Engineer: The surface this nanobody covers is a helix and the neighboring strands of a putative polyhydroxyalkanoic acid system protein (PHA_gran_rgn) from Thermotogae.

The target: MKELRVHVVHKLGLSEARRRLEEKMGELMEQYEGKFTLESTWKDNTLLFKLAAMGVKTEGTLEIKDTTVTLSGTVPLVAIAFKKRIEESIKRDLEEILRV

The starting binder: QVQLQESGGGLVQAGGSLRLSCAASERTLNIMAFGWFRQGPGKEREFAAAIFGLGGRTYYADSVKGRFTISRDNDKNTVYLQMNSLKPDDTAVYYCAAALRYISGKYYRPSLYDYWGQGTQVTVSS

The predicted pose of the binder on its target:
Amino acid sequence: MKELRVHVVHKLGLSEARRRLEEKMGELMEQYEGKFTLESTWKDNTLLFKLAAMGVKTEGTLEIKDTTVTLSGTVPLVAIAFKKRIEESIKRDLEEILRV
Amino acid sequence: QVQLQESGGGLVQAGGSLRLSCAASERTLNIMAFGWFRQGPGKEREFAAAIFGLGGRTYYADSVKGRFTISRDNDKNTVYLQMNSLKPDDTAVYYCAAALRYISGKYYRPSLYDYWGQGTQVTVSS
Repeated sequence: MKELRVHVVHKLGLSEARRRLEEKMGELMEQYEGKFTLESTWKDNTLLFKLAAMGVKTEGTLEIKDTTVTLSGTVPLVAIAFKKRIEESIKRDLEEILRV
Repeated sequence: QVQLQESGGGLVQAGGSLRLSCAASERTLNIMAFGWFRQGPGKEREFAAAIFGLGGRTYYADSVKGRFTISRDNDKNTVYLQMNSLKPDDTAVYYCAAALRYISGKYYRPSLYDYWGQGTQVTVSS
């Protein structure tokens, strides 16, 4: 397993960044109901998550700070060739969510 | 340890409104969701509404959708249930609950919720 890592800088502050990320997570889970499952919990301002889709499970963390958000997770060996494409897509999505 | 305290229950005529409040301790910043459940006479406890995280995505049982509104005041660490167009079938003890974890598709289940209030009685007369 290779670790996937995406780091984004923002100017929202911790509470607003967390609010937007939680809203987006809810939207995605409704949009893909039945295709993905998400389990998550907070430890301080880090969201620990487990995502399962089509028999593939991954887990990771989403660390939220006043000026940064860092997503870390695992990439299954079967998908390792797509790691950079996945990271770039996640980075674009996070930048859009966290835009002032 | 999350401590939950409900208030706002009471007797109301059919068609009326009530607003329930649930105050949570300020020491718990890790709550993923709040929920309202209710247990009517001779019935099992059932889901009414839930609110996910600080961003406030909401979910409702079909029986209350359009009539009940769940909301959250993060500054007061308080969750509300606005109940409009009340019917005798809404008579129940209403329980506030809090979950430390989110599991998609399972926010309707009492087993997701780690902390529970003592309940507040809502009685709707004909």

How do they meet?

Analyst: Numbering each chain sequentially, without an antibody scheme, binder CDR1 touches target R18 and W42, CDR2 faces the helix, and CDR3 pairs with the backbone of target L38 and S40. All structures and binding outcomes here are computer predictions, not measurements.

Engineer: What does G55R do in CDR2?

Analyst: Predicted binding is reduced. Glycine only grazes target E22 and E23. Arginine might seem to suit those acids, but the variant cannot be placed reliably, leaving the cause unclear.

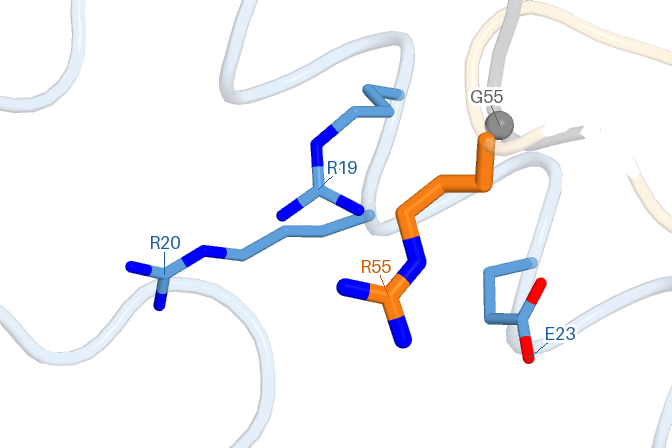
G55R overlaid on the earlier pose near target R19, R20 and E23, with the old residue gray, the new orange and the target blue. These views use one predicted model apiece and draw its polar contacts as dashes; only those that persist from model to model count as bonds in the text.

Engineer: And N30R+S104M?

Analyst: The pair is computed to be unfavorable. Binder position 30 largely loses its packing against target W42. Methionine reaches target M29, F36 and L38 but gives up serine's side-chain hydrogen bond to the L38 backbone. Either loss could matter.

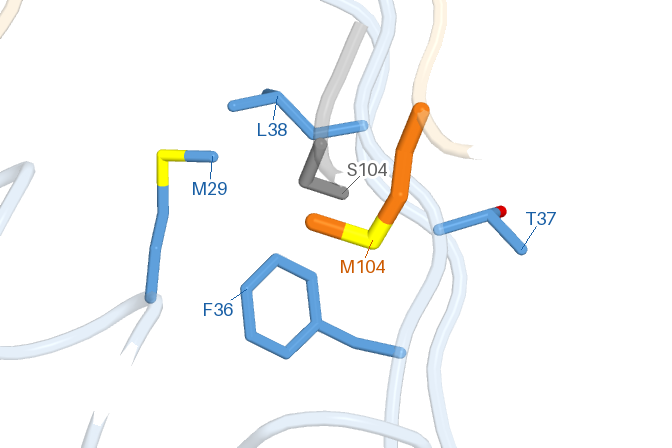
S104M beside target M29, F36, T37 and L38.

Engineer: What about G53D?

Analyst: It is a poorer predicted binder. Glycine sits close to target E22, so aspartate may bring charge repulsion, though its placement is uncertain.

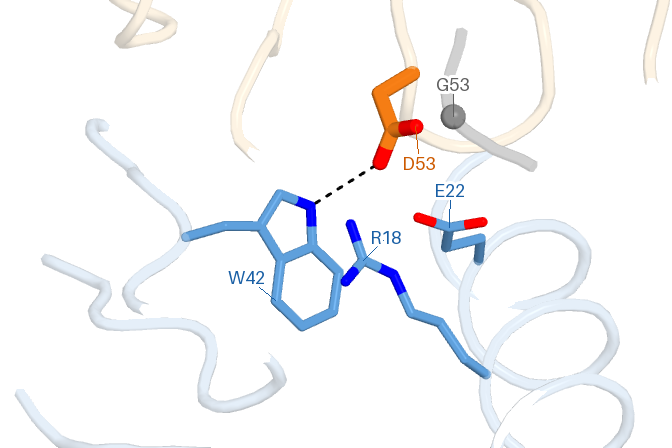
G53D near target R18, E22 and W42.

Engineer: G55R+Y102N?

Analyst: Predicted binding is greatly reduced, with no dependable pose. This fares worse than G55R alone, suggesting that small, polar asparagine cannot replace tyrosine against target L38.

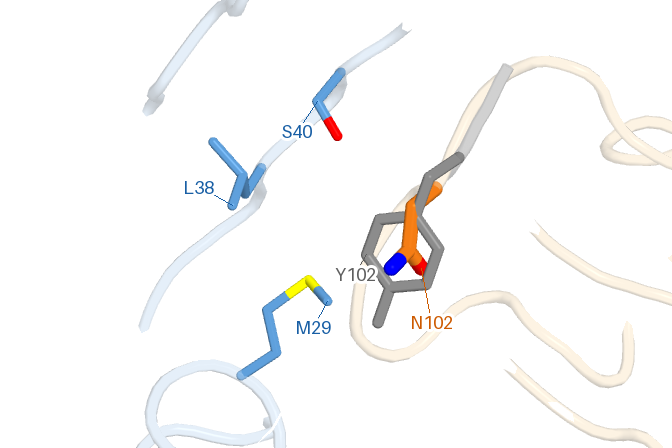
Y102N with target M29, L38 and S40.

Engineer: And serines there, G55S+Y102S?

Analyst: They are predicted to destabilize the complex. Tyrosine's packing may again be missed, but the geometry is unresolved and neither swap is isolated.

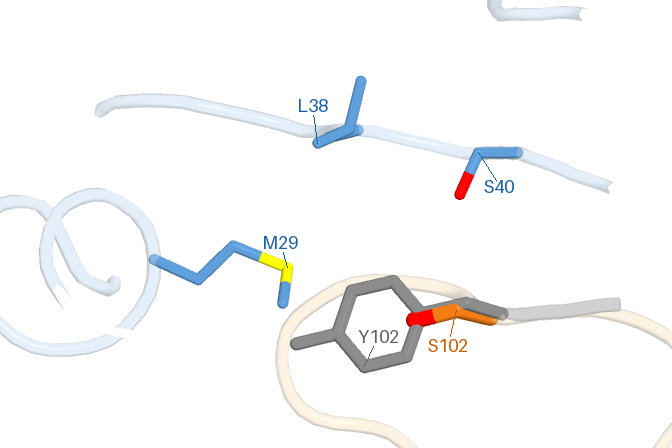
Y102S with target M29, L38 and S40.

Engineer: How does S104G fare?

Analyst: It is computed to be unfavorable. No trustworthy pose emerges, but glycine lacks the hydroxyl that bonds to the target L38 backbone and may loosen the loop.

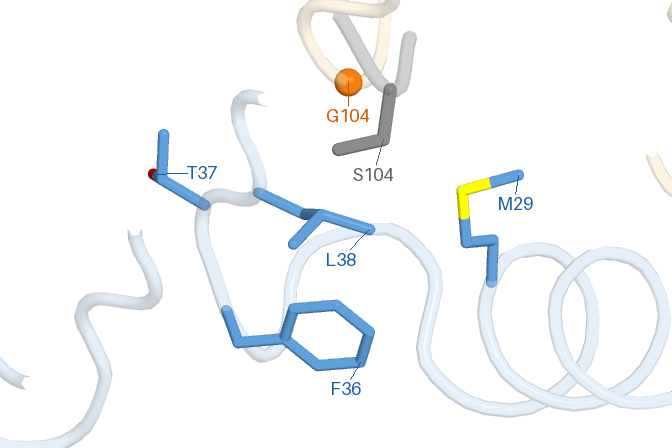
S104G near target F36, T37 and L38.

Engineer: L29S+S104T?

Analyst: Predicted binding is improved, and this becomes the working design. Binder position 29 still bonds to target R18 through its backbone. Threonine keeps both hydrogen bonds to target L38 and adds packing against T37, plausibly through its extra methyl, though either swap could contribute.

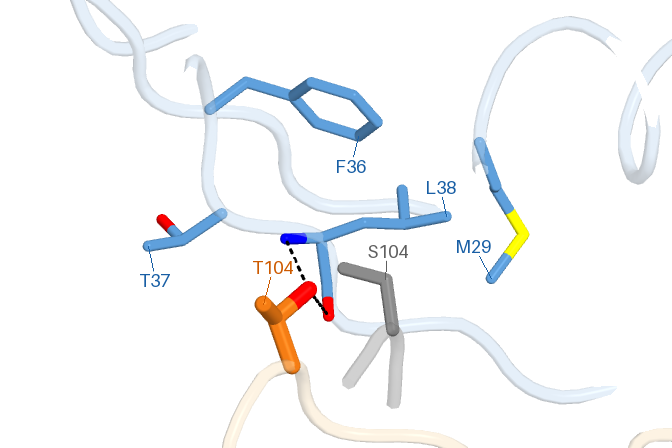
S104T near target F36, T37 and L38.

Engineer: What comes of F52I+G53S?

Analyst: A better predicted binder, so both swaps carry forward. Isoleucine rests against target M29, as phenylalanine does. Where glycine merely brushes target E22, serine hydrogen-bonds to target W42, a possible source of the pair's gain.

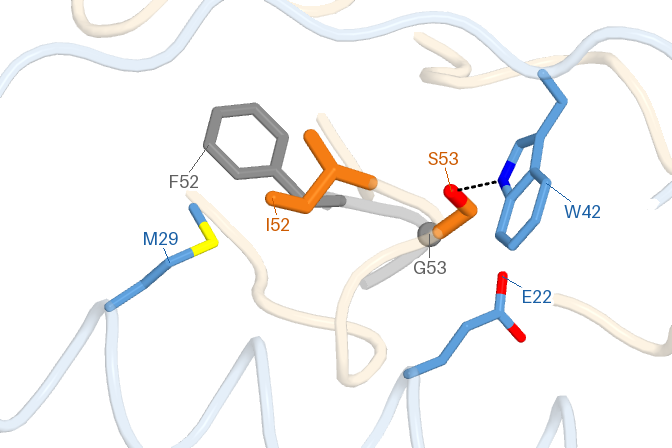
F52I+G53S among target E22, M29 and W42.

Engineer: Y102W+T104G?

Analyst: This step is computed to be strongly unfavorable. The backbone pairing survives, but tryptophan loses tyrosine's contact with target L38, and glycine gives up both the T37 packing and the hydroxyl bond. Strand pairing alone seems insufficient.

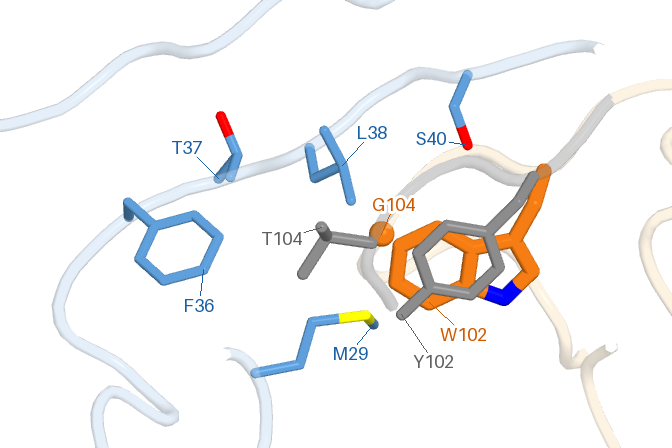
Y102W+T104G with target M29, T37, L38 and S40.

Engineer: How about S29K+Y102L?

Analyst: Predicted binding is essentially unchanged, and neither swap is kept. Lysine preserves the backbone bond to target R18. Leucine holds target M29 and S40 but leaves L38, which binder T104 now touches in place of T37. An aromatic ring appears dispensable in this combination.

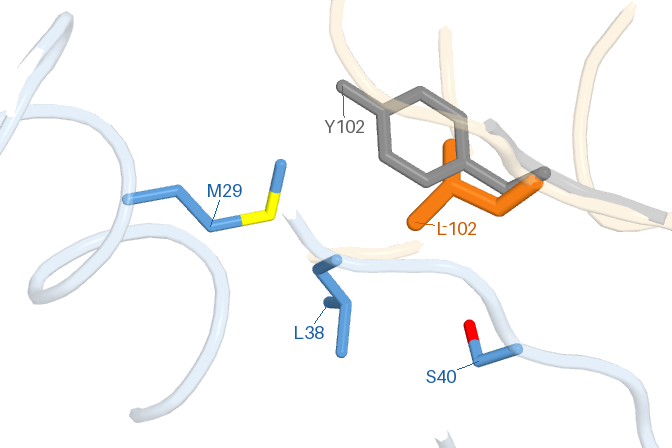
Y102L with target M29, L38 and S40.

Engineer: And N30L?

Analyst: It is computed to be about neutral, so asparagine stays. Leucine still lies against target W42 and trades a hydrogen bond to the D44 backbone for packing there, perhaps an even exchange.

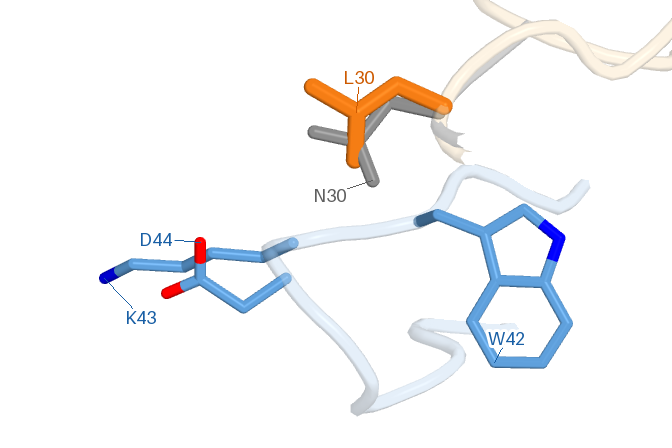
N30L beside target W42, K43 and D44.

Engineer: What does L54Y do?

Analyst: It is predicted to stabilize the complex greatly and joins the working design. Leucine touches target M25 and M29; tyrosine also reaches E22 and L38 and hydrogen-bonds to S40. Its ring and hydroxyl probably suit a greasy groove with a polar edge, linking helix and strand. Elsewhere, binder N30 gains a bond to target R18, while binder M32 leaves target L47.

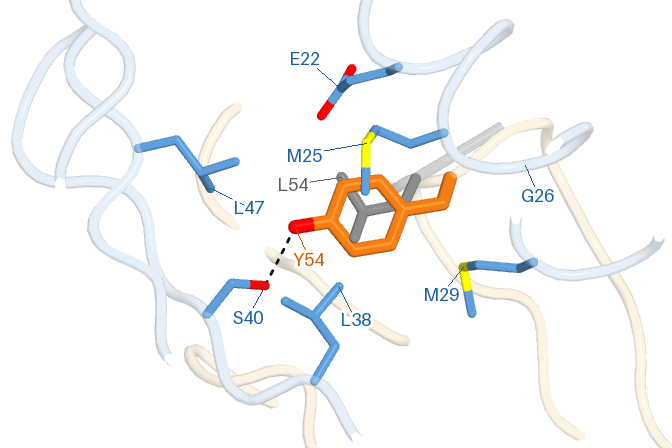
L54Y among target E22, M25, M29, L38 and S40.

Engineer: R101D?

Analyst: Predicted binding is reduced. Arginine only skims target S40 and T41, and aspartate gains a hydrogen bond to T41. However, binder M32 loses its packing on both, which may outweigh the new bond.

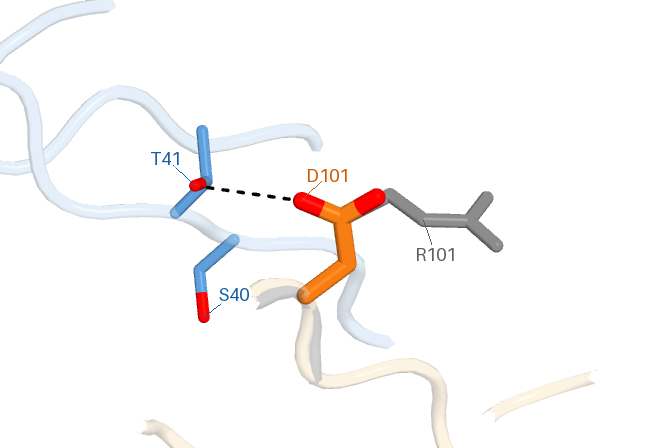
R101D near target S40 and T41.

Engineer: M32Q+S53W?

Analyst: That is a far poorer predicted binder. Both new residues hydrogen-bond to target S40, and tryptophan packs against E22, M25 and L47, whereas serine by now just grazes E22. Yet binder Y54 and Y102 both lose target L38, so the added bulk may displace better contacts.

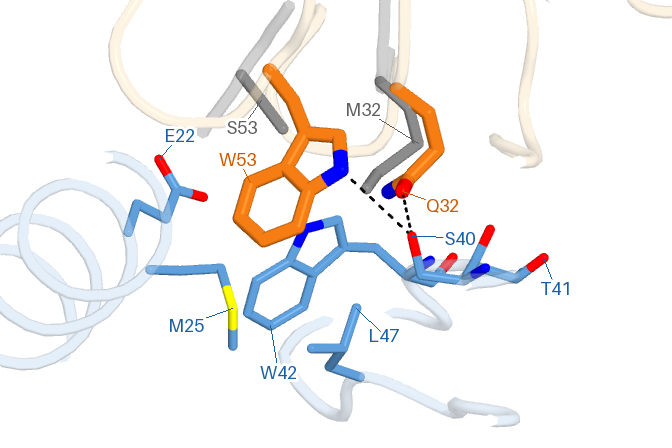
M32Q+S53W among target E22, M25, S40, W42 and L47.

Engineer: What about going back with S53G+T104S?

Analyst: The reversal is computed to be unfavorable. Binder position 53 hardly engages either way. Serine at 104 keeps the bonds to target L38 but loses T37, consistent with a useful methyl. Binder R57 also loses a salt bridge to target E33, so the cause may be spread out.

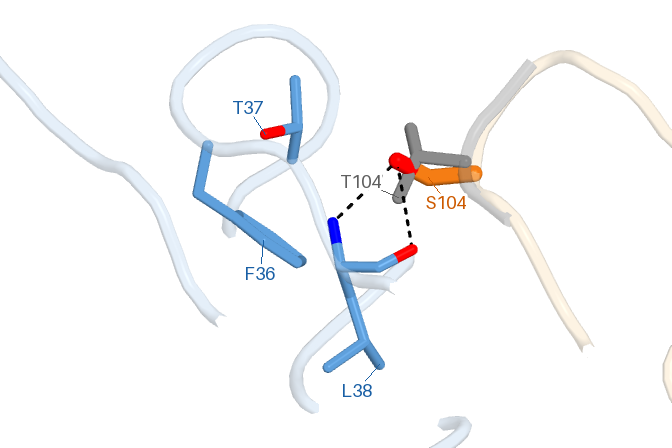
T104S beside target F36, T37 and L38.

Engineer: Y59F?

Analyst: Predicted binding stays about level, and tyrosine remains. Neither ring touches the target consistently. Binder R57 loses its salt bridge to target E30 at no evident cost.

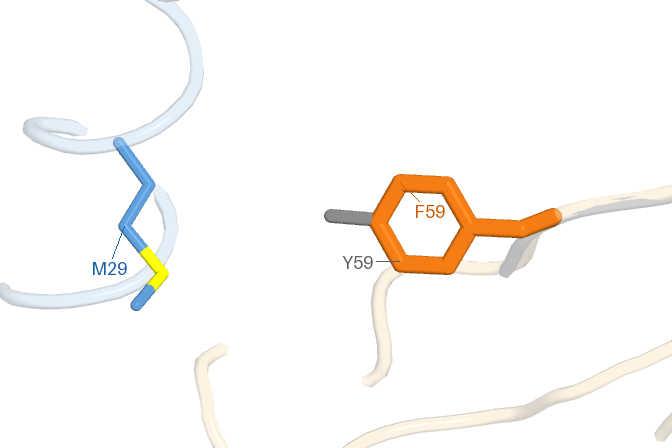
Y59F shown with target M29.

Engineer: Y54L+Y102F?

Analyst: Together they are predicted to destabilize the complex sharply. Phenylalanine keeps tyrosine's contacts, while leucine gives up target E22, L38 and the S40 bond. Given the isolated L54Y step, position 54 is the likelier cause.

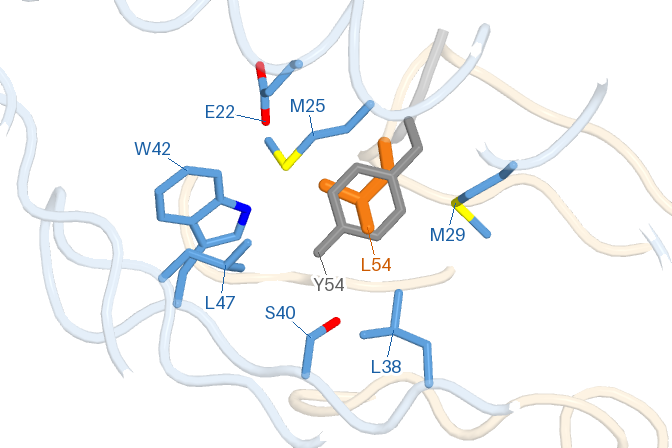
Y54L among target E22, M25, M29, L38 and S40.

Engineer: And Y102R?

Analyst: Predicted binding is greatly reduced. Tyrosine lies against target M29 and L38, a nonpolar patch that probably suits a charge poorly, although arginine's position cannot be pinned down.

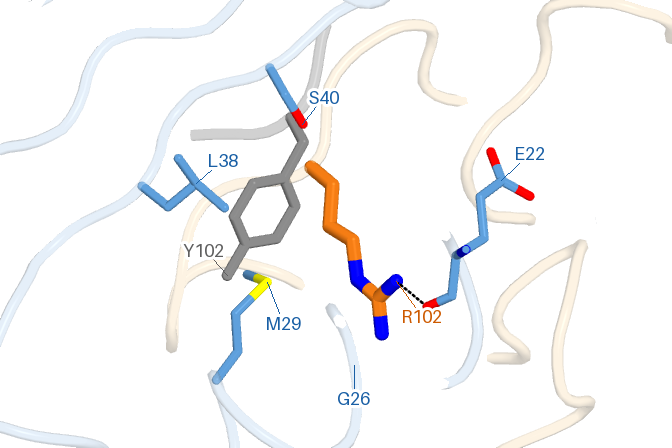
Y102R near target M29, L38 and S40.

Engineer: Which design comes out best overall?

Analyst: The one carrying L29S+F52I+G53S+L54Y+S104T, a far better predicted binder than the start, with a confidently modelled interface.

Its sequence: QVQLQESGGGLVQAGGSLRLSCAASERTSNIMAFGWFRQGPGKEREFAAAIISYGGRTYYADSVKGRFTISRDNDKNTVYLQMNSLKPDDTAVYYCAAALRYITGKYYRPSLYDYWGQGTQVTVSS

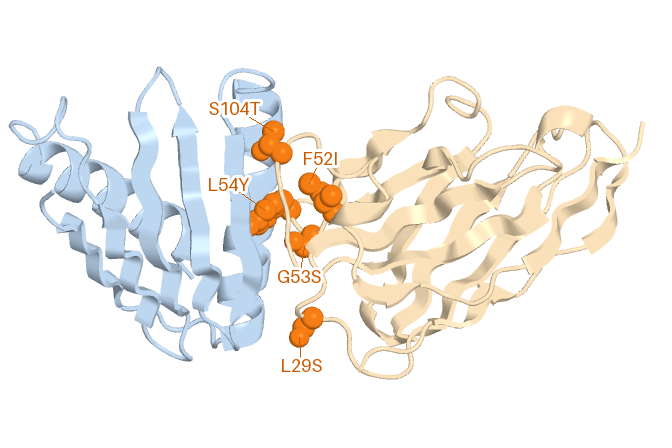
The final complex, with the target pale blue, the binder pale orange and the changed side chains as orange spheres.

Engineer: So what does this target want?

Analyst: The predictions most clearly favor tyrosine at binder position 54, covering target M25, M29 and L38 while bonding to S40. Along the paired strand, they favor a sizeable, largely nonpolar residue at binder 102 and threonine at 104, offering both hydroxyl and methyl. Binder N30 and M32 cover target W42, and binder R57 meets the helix's glutamates. Binder I52 and S53 are supported only as a pair.

They also favor keeping glycine at binder 55 and avoiding aspartate at 53 or 101, arginine at 102 and glycine at 104. Bulk at 53 and small polar residues at 102 look risky too, though that evidence comes from combined swaps.